# Reshaping a minibinder against an IrrE-like domain

Our target is an IrrE N-terminal-like domain-containing protein from Actinomycetes: MPLVKDIAREAAETVLREHWDGKYPVDPVRIANSLGMKVYLANLAENESGLIVKLPGQSAEIHINRTEPDARQSFTCAHELGHWIERGQQQDNEYSFVDRRDSRAMDAHEWYAEHFAANLLMPARDFIEVYDEGYTDSTLAKYFGVSPAAARSRMRNLGLG

We start from this 69-residue minibinder: MTKKKLKKLKKAYKQMKEAFEDYKKAGASADDILEILDEDGGKEITLEEFKKRVDDAFEKKIKEIEEEM

In silico complex, binder last:
């Protein structure tokens, strides 16, 4: 039985192979646009980073809270894209609101989206290679366009440092 | 089948209406801007224009399904 994290990683790798321009930092907005989605900056509730909107007869769109720092906005875009990709692997995803989940227990769908985003923005091979060149938390964060906390989390997940 | 589709659609529409109420609680007004991000330069729409697009899309689809029943 494949692990959720492996399914999410393979999906992110496929999306990168098909839609990424090969430049770092990875730009999840350009990738979403390449997939036919629109991305909006909007004033969302203070505790909501983003959501997906799918209207009848229209392309899906991602809404990102404009009050978040740029690196967090990028991660949120990748995270919401992960939710959309996961639904495309399942039947019957005609309508959706991305929920306003609080920070309670992470369910399998959030786990998928988190791993999808991490693998999309910080592909393992390149992340390890850059780390091995002596980059620190902060320079890894800058290179991949993520927060230092996200870079540290990736280091732990990949068994680095 | 059609009744189940209609129920799901109305549920999604209700969820969108609830999201708009949460925007209002966050201090959003009808004039708040949604800015599109793309390579061609973002166009801006107001929250009111977005709400109208949402209502139009759902009401049209609901009407189509109800006419099949």
């Amino acid at each position: 039985m494949p692990l959720v994290k492996d399914i999410a990683r393979e999906a992110a790798e496929t999306v990168l192979r098909e839609h990424w321009d090969g430049k770092y930092p990875v730009d999840p907005v350009r990738i979403a646009n390449s997939l036919g989605m629109k991305v909006y900056l909007a004033n969302l509730a203070e505790n909501e980073s983003g959501l997906i909107v799918k209207l009848p007869g229209q392309s899906a769109e991602i809404h990102i809270n404009r009050t978040e720092p740029d690196a967090r906005q990028s991660f949120t875009c990748a995270h919401e894209l992960g939710h959309w990709i996961e639904r495309g692997q399942q039947q019957d995803n005609e309508y959706s609101f991305v929920d306003r989940r609080d920070s309670r227990a992470m369910d399998a769908h959030e786990w998928y989206a988190e791993h999808f985003a991490a693998n999309l923005l910080m592909p393992a091979r390149d992340f390890i290679e850059v780390y091995d060149e002596g980059y620190t938390d902060s320079t890894l964060a800058k290179y991949f366009g993520v927060s230092p906390a996200a870079a540290r989390s990736r280091m732990r997940n990949l068994g680095l440092g | 089948m059609t009744k189940k589709k209609l129920k799901k659609l109305k549920k999604a529409y209700k969820q969108m209406k609830e999201a708009f109420e949460d925007y209002k609680k966050a201090g959003a007004s009808a004039d708040d801007i949604l800015e599109i991000l793309d390579e061609d330069g973002g166009k801006e729409i107001t929250l009111e224009e977005f709400k109208k697009r949402v209502d139009d899309a759902f009401e049209k689809k609901i009407k189509e399904i109800e006419e099949e029943m």

Let's walk around the site. The binder brings two helices and a long connecting loop. The loop pairs its backbone with a target strand at Val39 and Leu41. The first helix reaches the target's Leu44, Ala45, Tyr95, Phe97 and Arg100, while the second lies against its Leu55, Pro56, Glu61 and His63.

Every structure and binding outcome here comes from prediction, and nothing has been measured.

## The connecting loop

We begin with E35D. The binder's Glu35 makes a backbone hydrogen bond with the target's Leu41. After this substitution, the binder is predicted to hold on far more loosely than the starting design does, and it has no reliable bound position. Aspartate keeps the charge but is shorter and less suited to an extended backbone, which may upset the pairing.

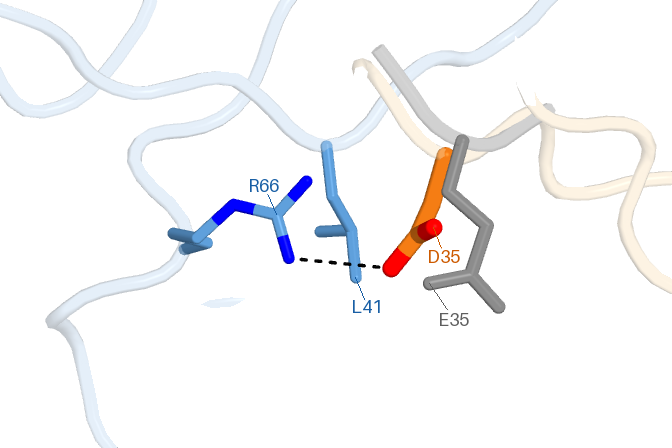
E35D beside target Leu41 and Arg66, with the old side chain in gray, the new one in orange and target residues in blue. Only one of the repeated predictions is pictured each time, with dashes for its possible hydrogen bonds; the description keeps to bonds found in a majority of the models.

Next is I45M, where the loop's Ile45 rests against the target's Tyr40. The predicted affinity far exceeds that of the starting design. Methionine still touches Tyr40, while the binder's Lys8 now meets target Tyr95 and its Glu35 settles against target Leu41. Perhaps a flexible, unbranched side chain fits the ring better. We carry I45M forward in the best design so far.

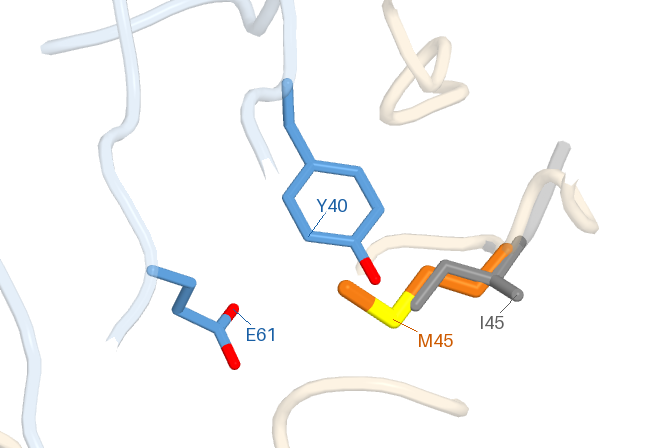
I45M with target Tyr40 and Glu61.

## The helical faces

In the first helix, Y23F removes the hydroxyl from Tyr23, which lies against target Leu44 and Ala45. In the prediction, this appears to impair binding severely. No dependable bound arrangement emerges, and since Tyr23 had no identified hydrogen bond to the target, the contacts don't explain the loss.

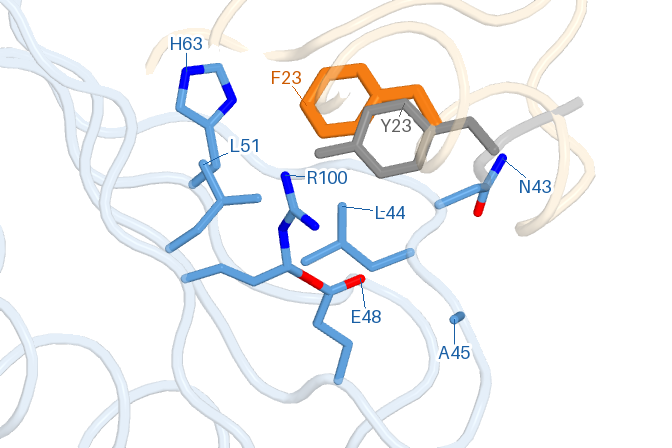
Y23F among target residues including Leu44, Ala45 and Leu51.

Next door, the binder's Asp22 forms a salt bridge with target Arg100. What is modeled here is D22N, and it appears to weaken binding greatly. The binder can no longer be placed with confidence. Asparagine is nearly the same size but neutral, so the missing charge is the likely cause.

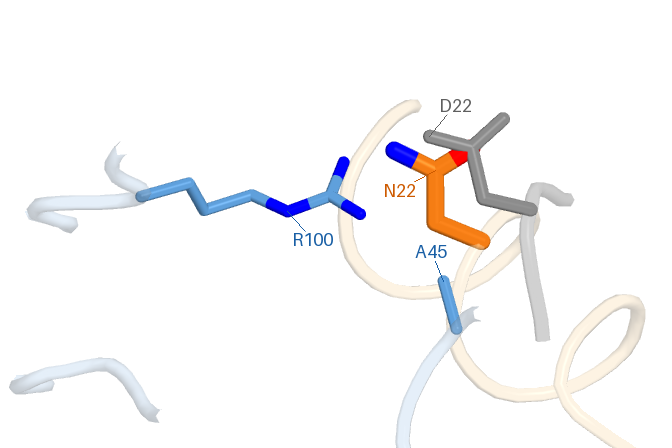
D22N, laid onto the earlier design's pose, with target Ala45 and Arg100.

Over in the second helix, F50S replaces a ring that leans on target His63. After this step, the binder is expected to grip far more loosely than the best design so far. Its position on the target becomes uncertain. A small, polar serine probably cannot cover the surface that phenylalanine does.

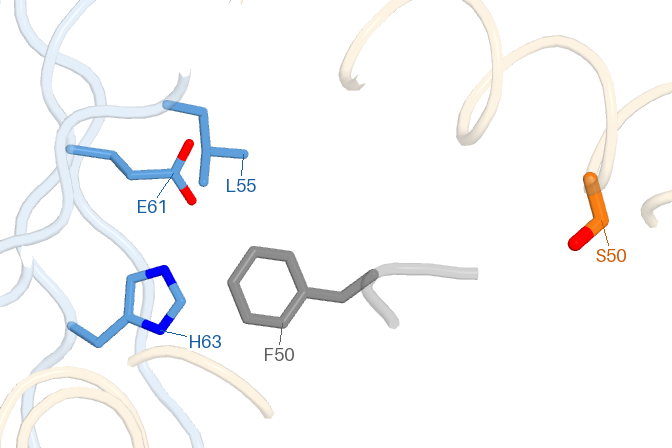
F50S, laid onto the earlier design's pose, with target Leu55, Glu61 and His63.

D22Y takes us back to the binder's Asp22 and its salt bridge with target Arg100. The computed affinity trails that of the best design so far by a wide margin. Tyrosine hydrogen-bonds to Arg100 and touches target Glu48 and Leu51, while contacts elsewhere come and go. As with asparagine, a neutral side chain seems a poor replacement for the charge.

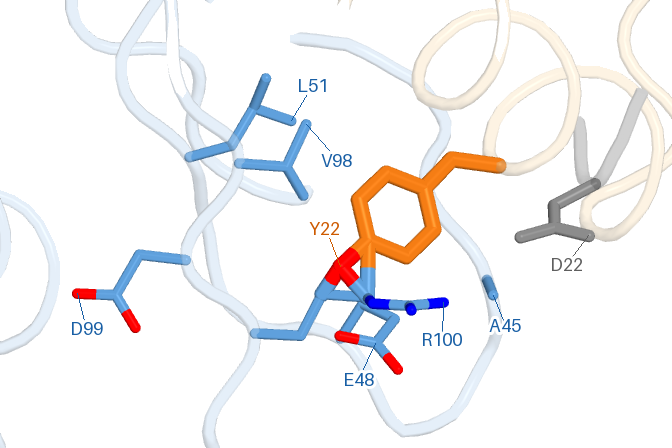
D22Y among target residues including Glu48, Leu51 and Arg100.

## The target strand and its surroundings

Now consider I36K. The loop's Ile36 sits against target Lys38 and Tyr40. This substitution appears to impair modeled binding. Lysine keeps both neighbors, but the binder's Glu35 loses its packing against target Leu41. Placing a positive charge beside Lys38 may be the trouble.

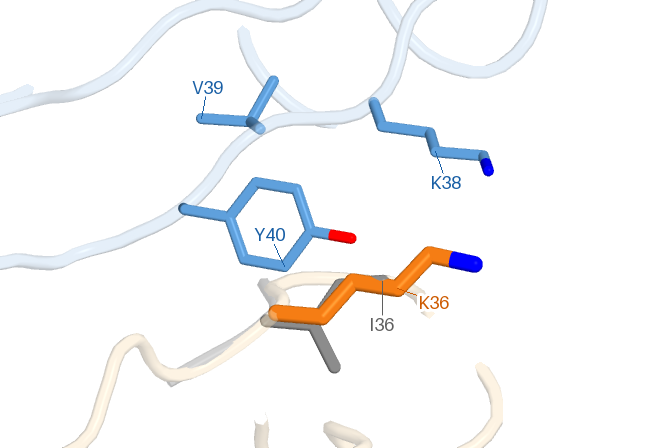
I36K with target Lys38, Val39 and Tyr40.

The next step combines Y23F and I36V. The binder's Tyr23 touches target Leu44 and Ala45, and its Ile36 touches target Lys38 and Tyr40. Modeled together, the substitutions appear to enhance binding. Phe23 adds target Leu51 to its partners, Val36 keeps only Tyr40, and the binder's Ala26 gains target Ala45 and Glu46.

Remember that Y23F alone fares badly. The smaller valine may let the binder settle in a way that suits phenylalanine, but we haven't seen I36V alone, so the credit goes to the pair. Both join I45M in the best design so far.

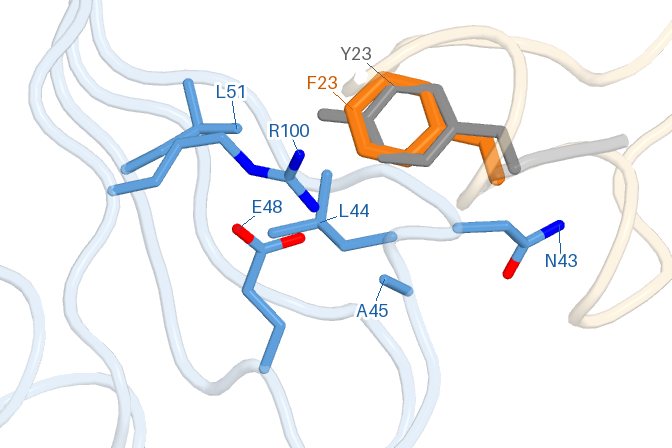
Y23F, made alongside I36V, with target residues including Leu44, Ala45 and Leu51.

Now we pair L37H with F50Y. The loop's Leu37 nestles among target Val29, Val39 and Leu41, with a backbone hydrogen bond to Val39, and the binder's Phe50 meets target His63. After both substitutions, the predicted hold is looser than that of the best design so far.

His37 keeps the backbone pairing but trades Val29 for a hydrogen bond with target Asn33. Tyr50 hydrogen-bonds to target Glu61 and His63, while the binder's Phe23 loses target Ala45 and Leu51. This step alone cannot tell us which substitution is responsible.

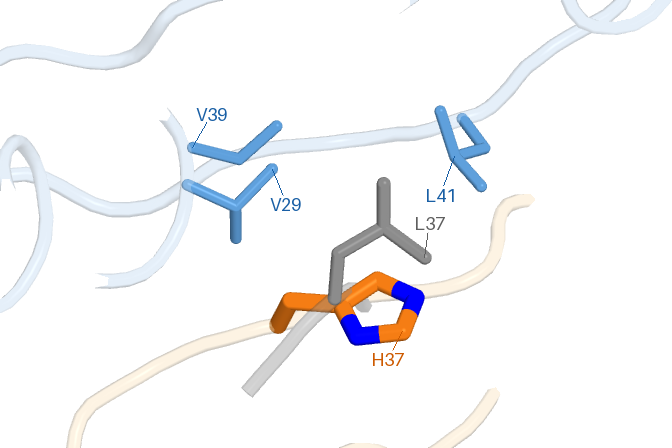
L37H, made alongside F50Y, with target Val29, Val39 and Leu41.

Here is L37H by itself, replacing the leucine in that same hydrophobic patch. The predicted affinity trails that of the best design so far. Histidine retains target Val29, Val39 and Leu41, along with the backbone bond, so lost contacts are no explanation. Presumably a polar ring suits these greasy neighbors less well than leucine does.

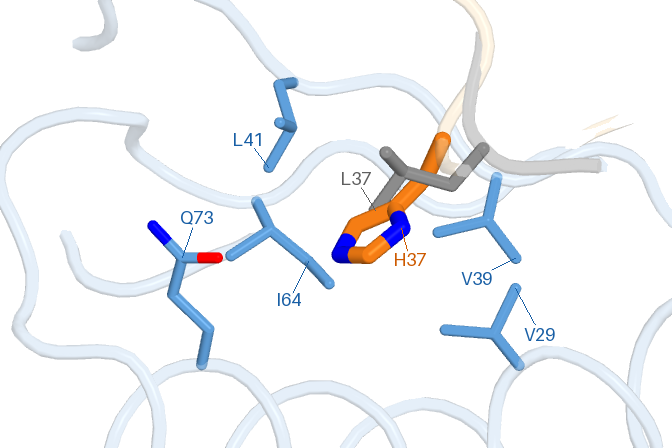
L37H with target residues including Val29, Val39 and Leu41.

E35R and E39D change the loop's charged residues. Glu35 now has a salt bridge to target Arg66 besides its contacts with Leu41, and Glu39 lies along target Arg30 in another salt bridge. The pair appears to impair predicted binding sharply.

Arg35 keeps only the backbone bond, and Asp39 keeps its salt bridge but loses the packing. Repulsion between the binder's Arg35 and target Arg66 is plausible, though we can't separate it from the shortening at position 39.

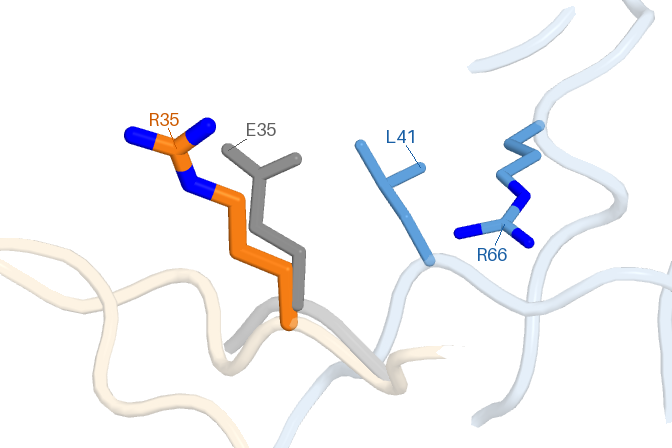
E35R, made alongside E39D, with target Leu41 and Arg66.

## Packing along the helices and loop

Let's take F50Y alone, adding a hydroxyl to the ring beside target His63. When modeled, it appears to leave binding essentially unaffected. Tyr50 hydrogen-bonds to target Glu61 and His63, and the first helix gains contacts. However, the binder's Glu35 loses its salt bridge, and its Arg53 loses target Leu55 and a hydrogen bond to Gln58. Gains and losses may cancel, and Phe50 stays.

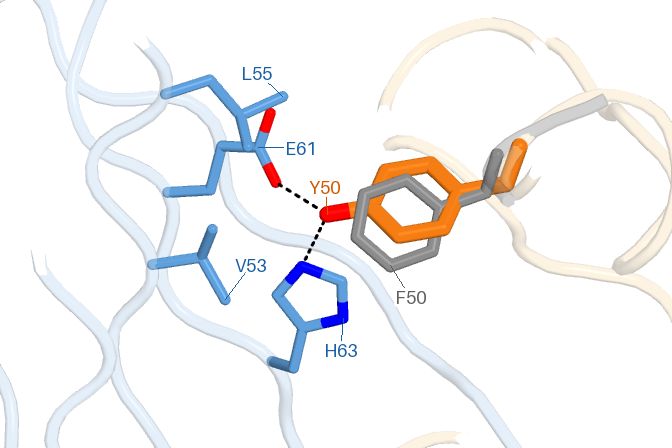
F50Y with target Val53, Leu55, Glu61 and His63.

A26V enlarges a first-helix alanine that touches target Ala45 and Glu46. After this substitution, the binder is predicted to hold on much more loosely than the best design so far. Valine keeps only Ala45, and the binder's Phe23 loses its own contact with that residue. The extra bulk probably props the helix away from this target loop.

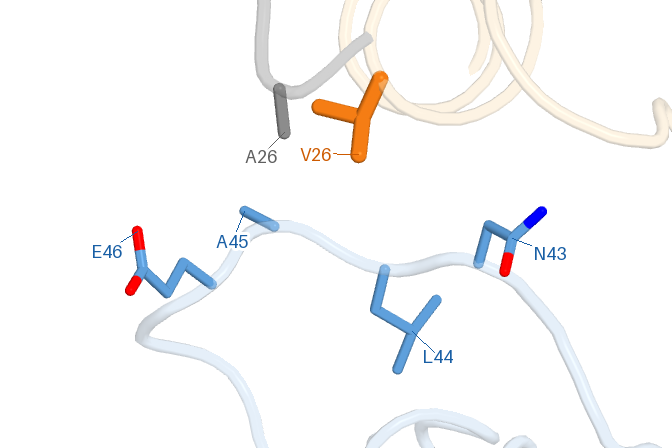
A26V with target Asn43, Leu44, Ala45 and Glu46.

Next come K24E and F50Y together. Lys24, in the first helix, has no consistent partner on the target, while Phe50 rests on target His63. The computed affinity roughly equals that of the best design so far. Glu24 finds no lasting partner either, and Tyr50 again bonds to target Glu61 and His63. Since F50Y alone is also about neutral, the charge reversal seems to matter little. Neither is kept.

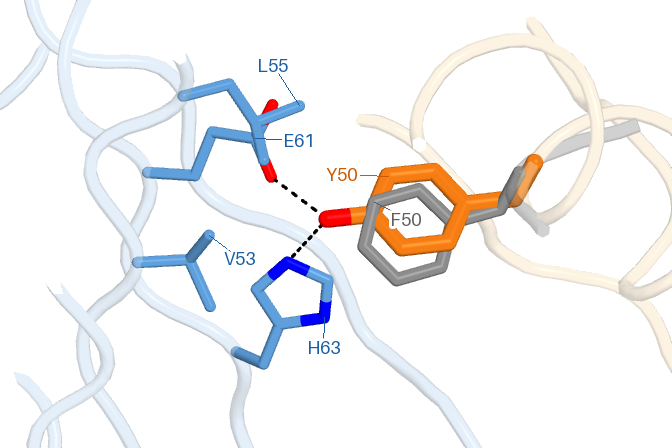
F50Y, made alongside K24E, with target Val53, Leu55, Glu61 and His63.

With F58W, we change a second-helix ring that lies against target Leu55, Pro56 and Ser96. This appears to impair binding heavily in the prediction. There is no trustworthy complex to inspect, but tryptophan may be too large for the space.

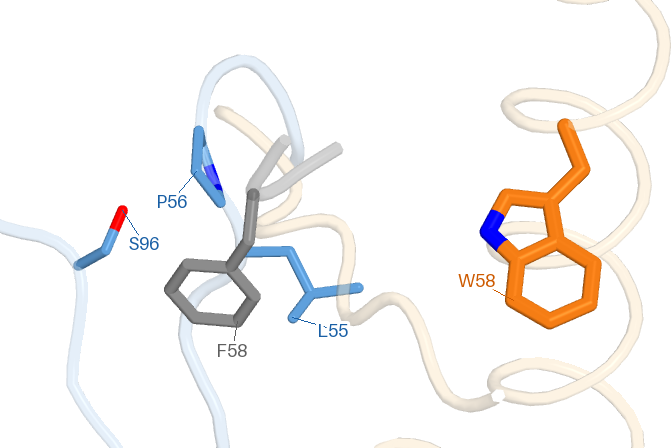
F58W, laid onto the earlier design's pose, with target Leu55, Pro56 and Ser96.

Now L37H comes with D56E. The binder's Leu37 contacts target Val29, Val39 and Leu41, whereas Asp56, in the second helix, makes no persistent target contact. What is modeled is the pair, and it appears to weaken binding greatly.

His37 keeps leucine's partners, but the binder's Phe23, Ala26 and Arg53 each lose some packing. The drop is larger than with L37H alone, so D56E may add an indirect cost that its own contacts don't explain.

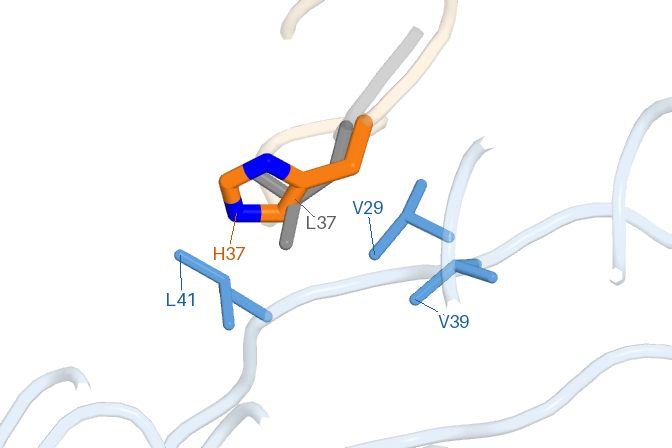
L37H, made alongside D56E, with target Val29, Val39 and Leu41.

## The whole interface

The best design overall carries I45M, Y23F and I36V: MTKKKLKKLKKAYKQMKEAFEDFKKAGASADDILEVLDEDGGKEMTLEEFKKRVDDAFEKKIKEIEEEM

It is predicted to bind far better than the starting design, with a confidently modeled interface.

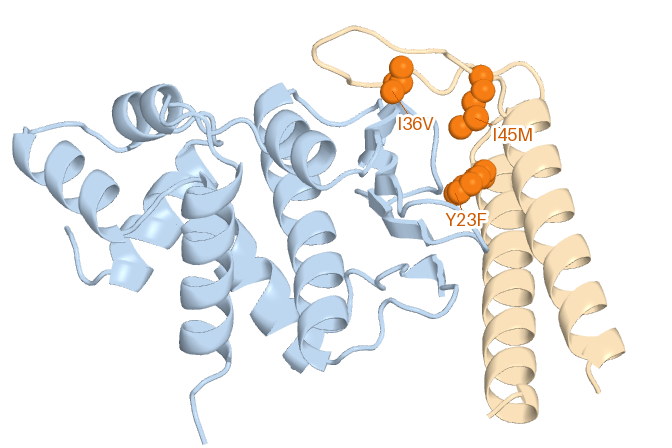
The final complex, with the target in pale blue, the binder in pale orange and the side chains that differ from the start as orange spheres.

So what does this target want? The predictions favor a binder loop whose backbone pairs with target Val39 and Leu41, supported by hydrophobic side chains. Methionine at binder position 45, against target Tyr40, gives the clearest gain, and leucine at 37 suits the patch around target Val29. Valine at 36 and phenylalanine at 23 are favored together.

They also favor acidic residues facing the target's arginines: Asp22 opposite Arg100, Glu35 opposite Arg66 and Glu39 opposite Arg30, with the most direct evidence for charge at 22. On the binder's helices, they prefer a small alanine at 26, phenylalanine or tyrosine at 50, and phenylalanine at 58.

And they steer us away from neutralizing binder position 22, shortening 35 or combining E35R with E39D. The same goes for lysine at 36, histidine at 37, serine at 50, added bulk at 26 or 58, and Y23F without its partner I36V.